Side-chain edits in a minibinder against TdiR

The binder covers a surface of TdiR, a transcriptional regulatory protein from Hyphomicrobiales, where a helix near the start of the chain lies beside a proline-containing loop near its end. Charged side chains border this partly nonpolar patch. The binder is a 65-residue protein with three helices. All structures and effects on binding described here are computed rather than measured.

Target sequence: MGDLRRTIAVVDDDASIRRSVGRLVNAYGFANIEYASAEAFLVRDPAVAIDCLVLDIDLGGISGIELQHRLKEAGVNLPVIFITALEDNRLRTEAEREGCIAYLRKPFAGSVLIAAIKKALGL

Starting binder sequence: MSEESEEERYQEEAQEAYRFLKKNKKKMSPGQRRKLNELEAAFLNADDLSAVAEAFKLFAAEVRQ

A model of the two together, with the target as the first chain:
Amino acid sequence: MGDLRRTIAVVDDDASIRRSVGRLVNAYGFANIEYASAEAFLVRDPAVAIDCLVLDIDLGGISGIELQHRLKEAGVNLPVIFITALEDNRLRTEAEREGCIAYLRKPFAGSVLIAAIKKALGL
Amino acid sequence: MSEESEEERYQEEAQEAYRFLKKNKKKMSPGQRRKLNELEAAFLNADDLSAVAEAFKLFAAEVRQ
């Protein structure tokens, strides 16, 4: 009897936000896996299935936009929801060019994030 | 003013206050940093955006002093 929950990866270098988003998605019936950096996500155990990526743009190392670019080049085509504290239209344009389900400015309402996740999963 | 328009205003106000708070996080005391974290969590779980947005605005004003 396996766990059939969809798994949301949360990539954000801010531990408080990462924890709060993780608890929110769990409350809506999703499993979550937290990553503190893009680098940590890149070296993840590939046996762990991930269905959707909630991805901060302002990571301390590789940016979230660069992470999505690298994933696409490696043939990893995950639905991505970008989150960011930045108000920068160039970043929004770049994120949309890389492809994303949604682009959310922090702080965002939990209902908005959950709706974006459901859209990403076809629910 | 419609309910949808008021929620958009509250969201924008909270985003502006949040950007200021994040820009100034290094100047915050540990207690102020904990308050920021609490407000972030409150916004994610809130059904009443006006109260949380107001709390962000008041906190940003406090930090400006």

On the target, the helix contributes S16, I17, S20, V21 and L24, and the loop runs from K106 through P107 and F108 to A109, between R105 and G110. D14, A85 and E87 lie in neighboring loops. Each mutant is made from, and compared with, the current lead, which is initially the starting binder.

For the R19->A/L44->D/N45->L mutant, the predicted strength of binding shrinks. In the current lead, R19 of the first helix forms a salt bridge with the target's E87. On the second helix, L44 rests against the target's S20 and F108 and makes a backbone hydrogen bond with G110, while N45 only grazes L24. The mutant cannot be placed reliably on the target. Losing a salt bridge and charging a nonpolar contact could both be costly, but their effects are not separated here.

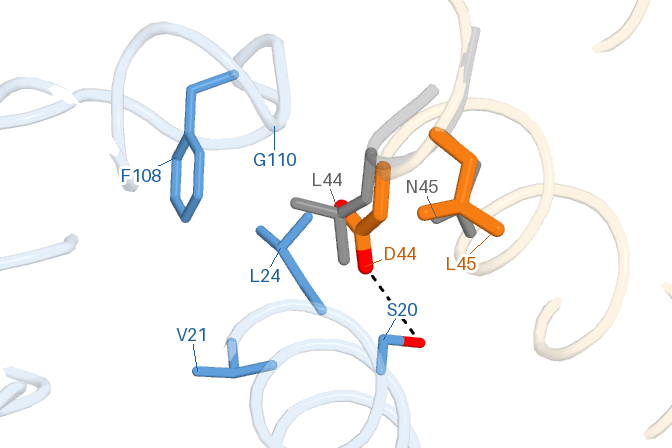
L44->D and N45->L near the target's S20, L24 and F108, with old side chains in gray, new ones in orange and target residues in blue. Dashes in these pictures mark polar contacts in a single prediction; the text goes by what most predictions agree on, which may be fewer bonds.

As a result of L44->D alone, predicted affinity decreases. The binding arrangement is again uncertain, so this edit suffices to do harm. Aspartate is shorter than leucine and prefers to stay hydrated, which probably makes it a poor neighbor for the target's F108 ring.

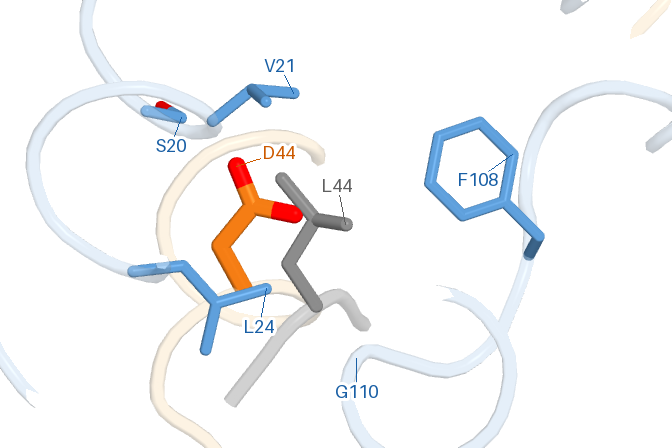
L44->D, laid onto the earlier design's pose, beside the target's S20, V21 and F108.

The L44->K mutant's modelled grip on the target is far looser than before. No dependable complex emerges, although lysine has a long hydrocarbon stem. Since both signs of charge fare poorly, the site between the target's S20 and F108 appears to need a nonpolar side chain.

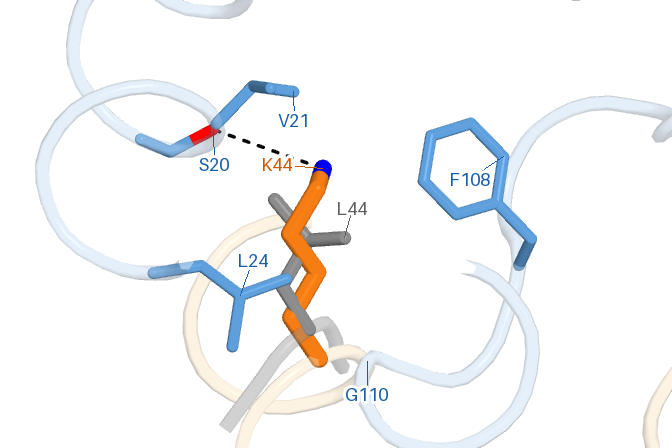
L44->K with the target's S20, V21, L24 and F108.

For the Q11->W mutant, the computed strength of binding shrinks. Q11, in the binder's first helix, hydrogen-bonds to the backbone of the target's P107, whereas the mutant has no well-defined position on the target. A large, rigid indole is probably unable to reproduce the fit of a flexible amide against this loop.

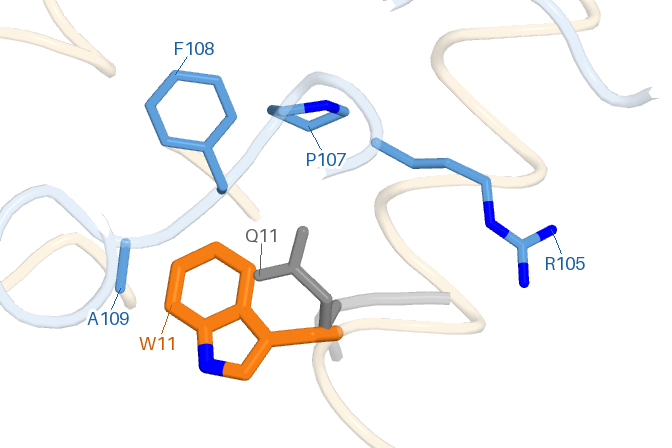
Q11->W beside the target's R105, P107, F108 and A109.

With K22->G, predicted affinity roughly holds. The edit removes a salt bridge from the binder's first helix to the target's D14, and glycine makes no lasting contact in its place. Elsewhere, the binder's A14 settles against the target's P107, and Q11 loses its hydrogen bond there. The salt bridge seems dispensable, perhaps because water competes for exposed charges. The edit is not carried forward.

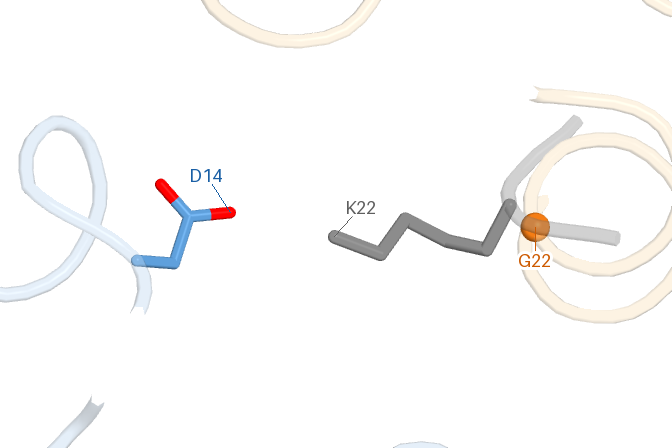
K22->G and the target's D14.

The Q15->H/Y18->N/L44->Y mutant's grip is predicted to be looser than before. In the first helix of the current lead, Q15 hydrogen-bonds to the target's R105, including its backbone, and Y18 lies against A85, K106 and P107. The mutant alters that amide, removes that ring and puts a bulkier residue at binder position 44. Its placement is unresolved, and no single edit can be blamed.

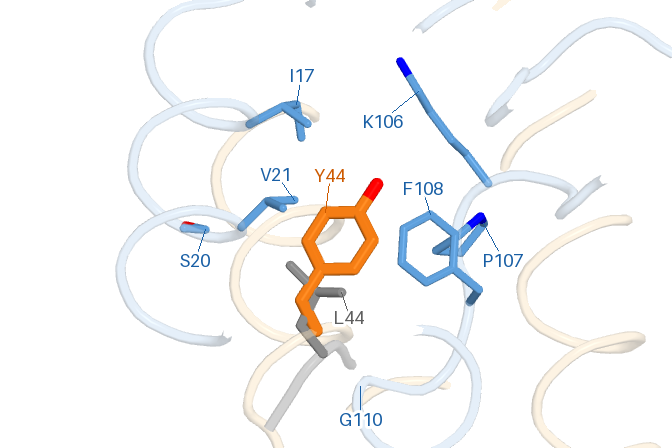
L44->Y among the target's I17, S20, V21 and F108.

For the F43->I mutant, the expected strength of binding shrinks. F43, on the binder's second helix, covers the target's P107, F108 and A109, but the isoleucine version finds no convincing orientation. Nonpolar character is evidently not enough: a shorter side chain that branches next to the backbone may fail to reach across the loop.

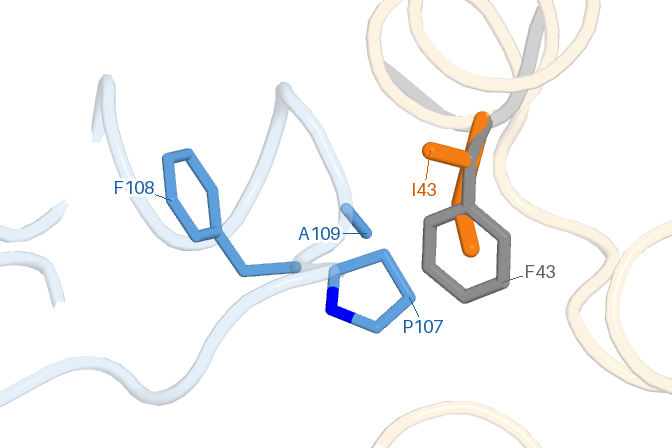
F43->I against the target's P107, F108 and A109.

After F56->M, computed affinity holds at about the same level. F56 extends from the binder's third helix onto the target's P107, which methionine only brushes. This lighter contact seems to be tolerated, but offers no reason to change the current lead.

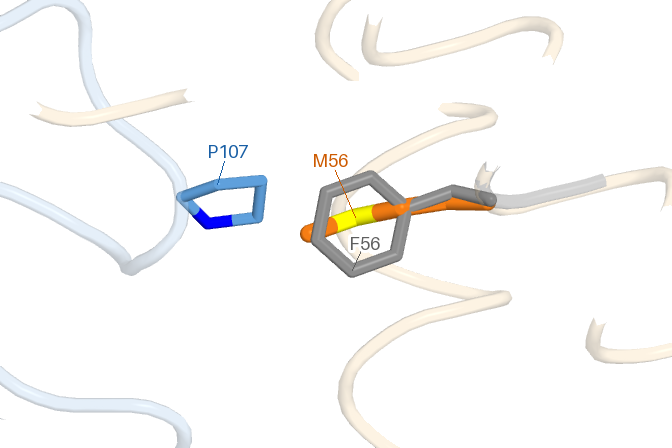
F56->M beside the target's P107.

The F56->Y mutant's predicted grip is tighter than before, and it becomes the current lead. Tyrosine keeps the ring contact with the target's P107, and the binder's A14 now meets that proline too. Aromatic rings suit proline's cyclic side chain, but phenylalanine already supplied one and the hydroxyl has no evident target partner, so the contacts explain the gain only partly.

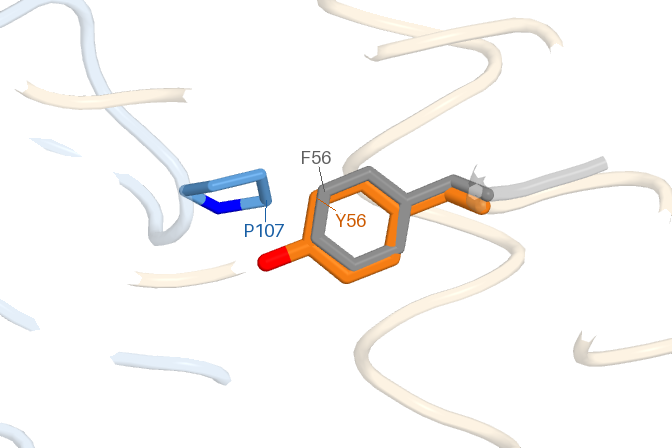
F56->Y beside the target's P107.

For the L44->M mutant, the modelled strength of binding shrinks. Methionine retains leucine's contacts in the current lead, with the target's S20, V21, F108 and G110, and also reaches L24. However, the binder's K25 loses a salt bridge with the target's D14, and the binder's E16 comes close to the similarly charged E87. These shifts, or methionine's greater flexibility, may outweigh the extra reach.

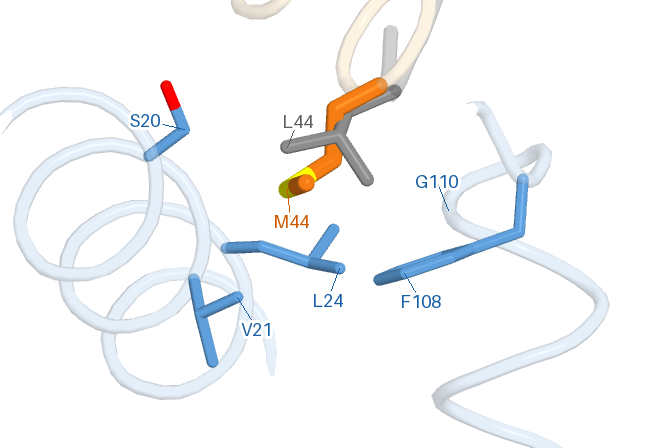
L44->M with the target's S20, V21, L24 and F108.

As a result of Q11->L, predicted affinity decreases. In the current lead, Q11 only skims the target's A109. Leucine skims P107 instead, and the binder's A14 loses its contact with that proline. Together with the tryptophan result, this suggests that a flexible polar side chain suits this edge of the loop better than a hydrophobic one.

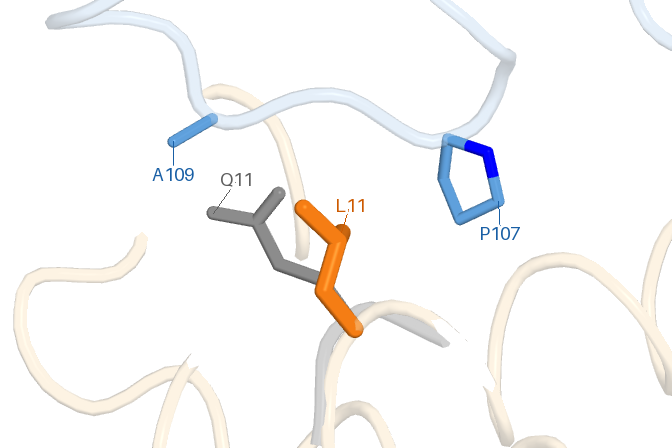
Q11->L near the target's P107 and A109.

The E40->A mutant's computed grip is much looser than before. E40, on the binder's second helix, lies close to the target's negatively charged D14, but it also hydrogen-bonds to S16 and leans on I17. With alanine, the complex is no longer well defined. The hydrogen bond and packing apparently matter more than any relief from charge repulsion.

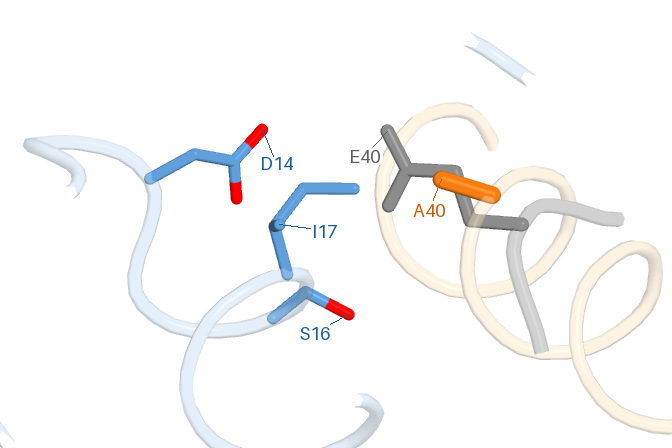
E40->A facing the target's D14, S16 and I17.

For the A41->I mutant, the predicted strength of binding shrinks sharply. A41, also on the second helix, makes only a glancing contact with the target's S20, and the mutant cannot be positioned with confidence. In this lead, the larger branched side chain may crowd the target's helix.

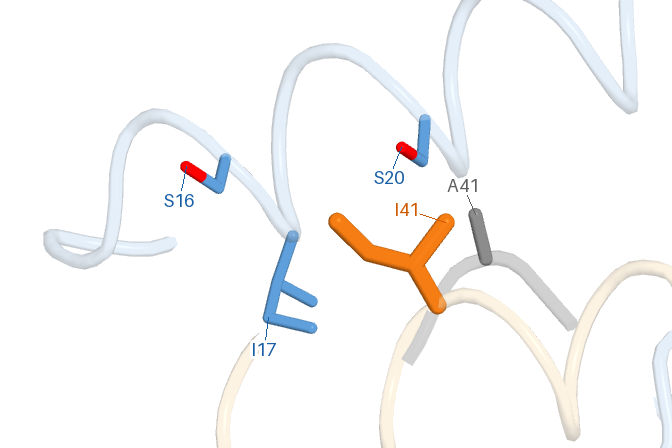
A41->I facing the target's S16, I17 and S20.

As a result of Q11->L/K23->R/E40->A, expected affinity decreases steeply. K23, in the binder's first helix, has no persistent target contact, and the other two edits are each unfavorable alone. The mutant lacks a reliable binding arrangement. Losing E40's contacts with the target's S16 and I17 could account for this, leaving the arginine's effect unknown.

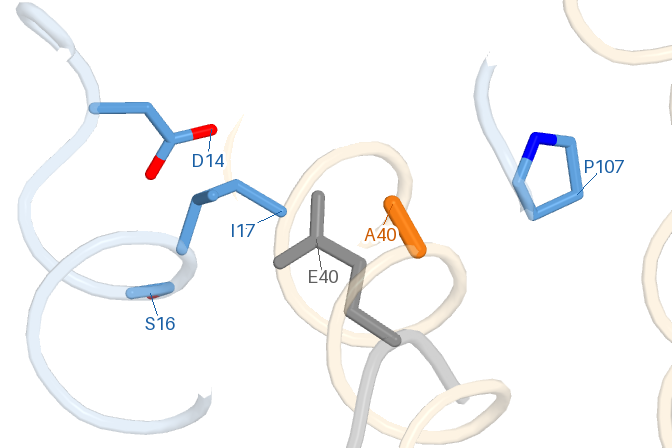
E40->A with the target's D14, S16, I17 and P107.

The R19->A/N37->S/A41->I mutant's predicted grip is looser than before. Alanine gives up the salt bridge with the target's E87 and only grazes it and A85. On the binder's second helix, serine loses the hydrogen bond that N37 makes to the target's S16, while I41 adds little at S20. The lost polar contacts plausibly contribute, though they do not explain why the decline is milder than with A41->I alone.

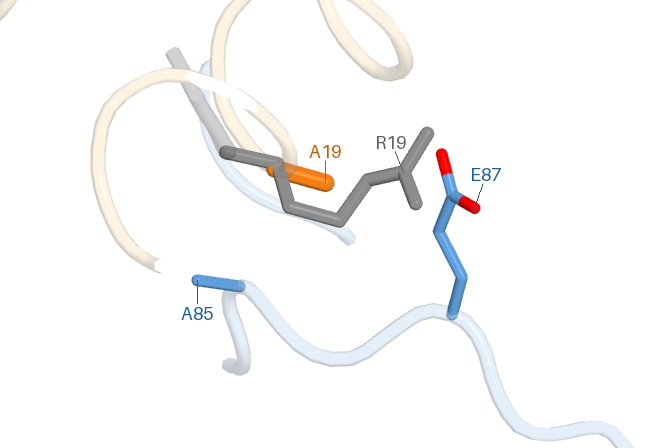
R19->A near the target's A85 and E87.

For the N37->S/A41->I/L44->M mutant, the computed strength of binding shrinks greatly. All three edits lie where the binder's second helix faces the target's S16 to V21, and no trustworthy complex results. Two are already unfavorable singly, and shortening N37 does not rescue them.

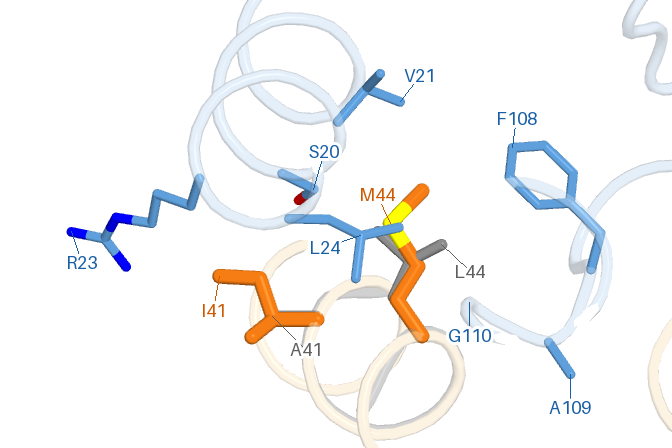
L44->M and A41->I near the target's S20, V21, L24 and F108.

With K25->R/A41->E/L44->W, predicted affinity decreases by a wide margin. Arginine could in principle preserve the salt bridge from K25, in the binder's first helix, to the target's D14, but the mutant's placement is too uncertain to tell. A new charge facing the target's S20 and a bulky indole near V21 and F108 are both possible causes.

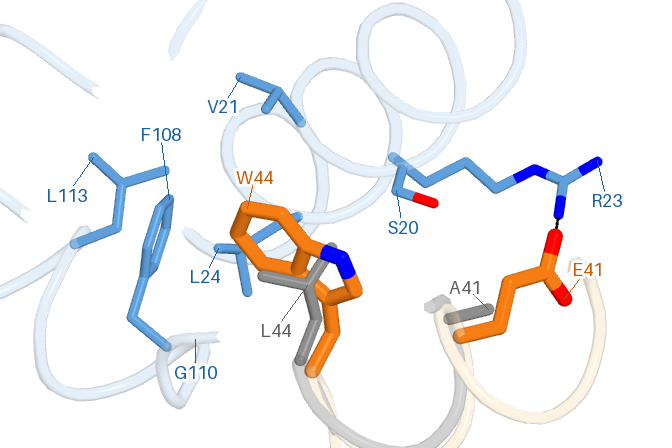
L44->W and A41->E near the target's S20, V21, R23 and F108.

The F43->M mutant's modelled grip is tighter than before, and it becomes the current lead, retaining Y56. Methionine still lies against the target's P107 and F108, although the contact with A109 disappears, as does that between the binder's A14 and the target's P107. The contacts alone therefore do not explain the gain. A long, unbranched side chain may adapt to the loop better than either phenylalanine or isoleucine.

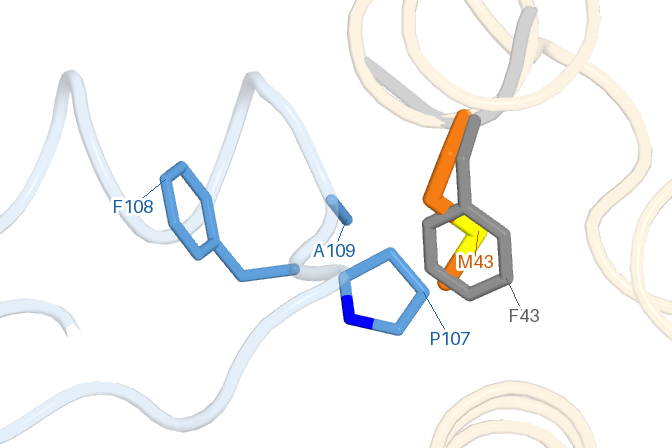
F43->M against the target's P107, F108 and A109.

For the L36->P/A41->I/A55->K mutant, the predicted strength of binding grows substantially, and all three edits are carried forward. I41 now nestles against the target's S16, I17 and S20. The binder's Q11, L39 and E40 gain contacts with the target's F108, P107 and K106, respectively. Meanwhile, the binder's K22 and K25 lose their salt bridges with the target's D14, and N37 loses its packing with S16. Neither position 36, in the second helix, nor position 55, in the third, holds a steady target contact before or after. Proline, which often bends a helix, may let the binder reseat and accommodate an isoleucine that was previously unfavorable. M43 or K55 could also contribute, so the credit belongs to the combination.

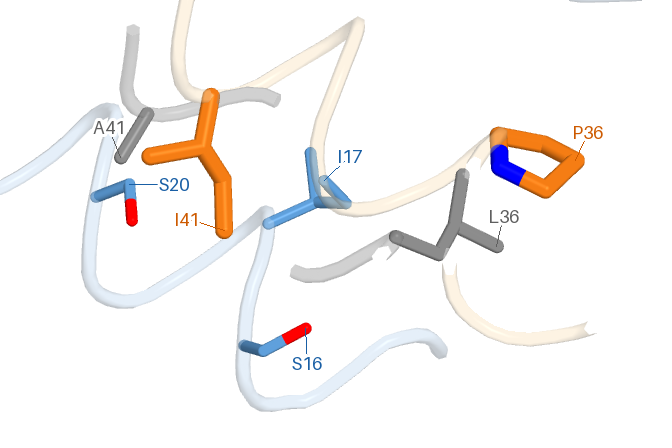
A41->I and L36->P with the target's S16, I17 and S20.

This mutant is the best design overall. It carries L36->P/A41->I/F43->M/A55->K/F56->Y and is predicted to bind far better than the starting binder, through a confidently modelled interface.

Final binder sequence: MSEESEEERYQEEAQEAYRFLKKNKKKMSPGQRRKPNELEIAMLNADDLSAVAEKYKLFAAEVRQ

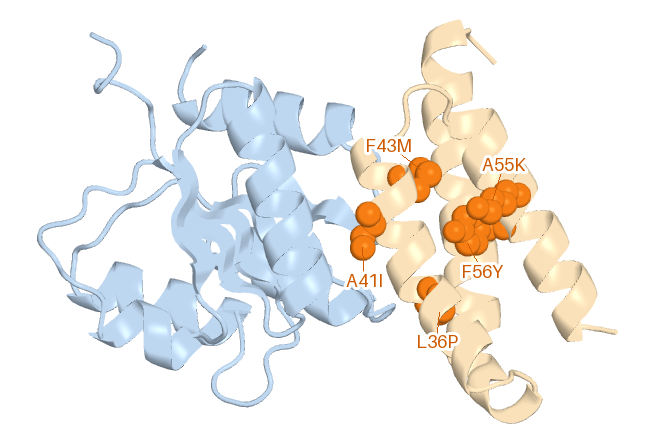
The whole final complex, with the target in pale blue, the binder in pale orange and side chains that differ from the start as orange spheres.

The predictions favor a binder that lays nonpolar side chains across the target's I17, S20, V21 and P107 to A109. Leucine is preferred at binder position 44 and methionine at 43, with Y18, L39 and L49 also covering the loop. Tyrosine is favored at 56, although it is not among the final design's main contacts. Isoleucine at 41 is favored only in the company of P36, M43 and K55.

Around this center, the predictions favor well-placed polar groups. In the final design, the binder's Q11 and Q15 hydrogen-bond to the target's backbone between R105 and A109, N37 bonds to D14 and S16, R19 pairs with E87, and E40 pairs with K106 while resting on I17. Of these, only Q11 and E40 have support from single edits, and lysine salt bridges to the target's D14 appear optional. The choices the predictions disfavor are a charge or methionine at binder position 44, isoleucine at 43, alanine at 40, leucine or tryptophan at 11, and isoleucine at 41 without its accompanying edits.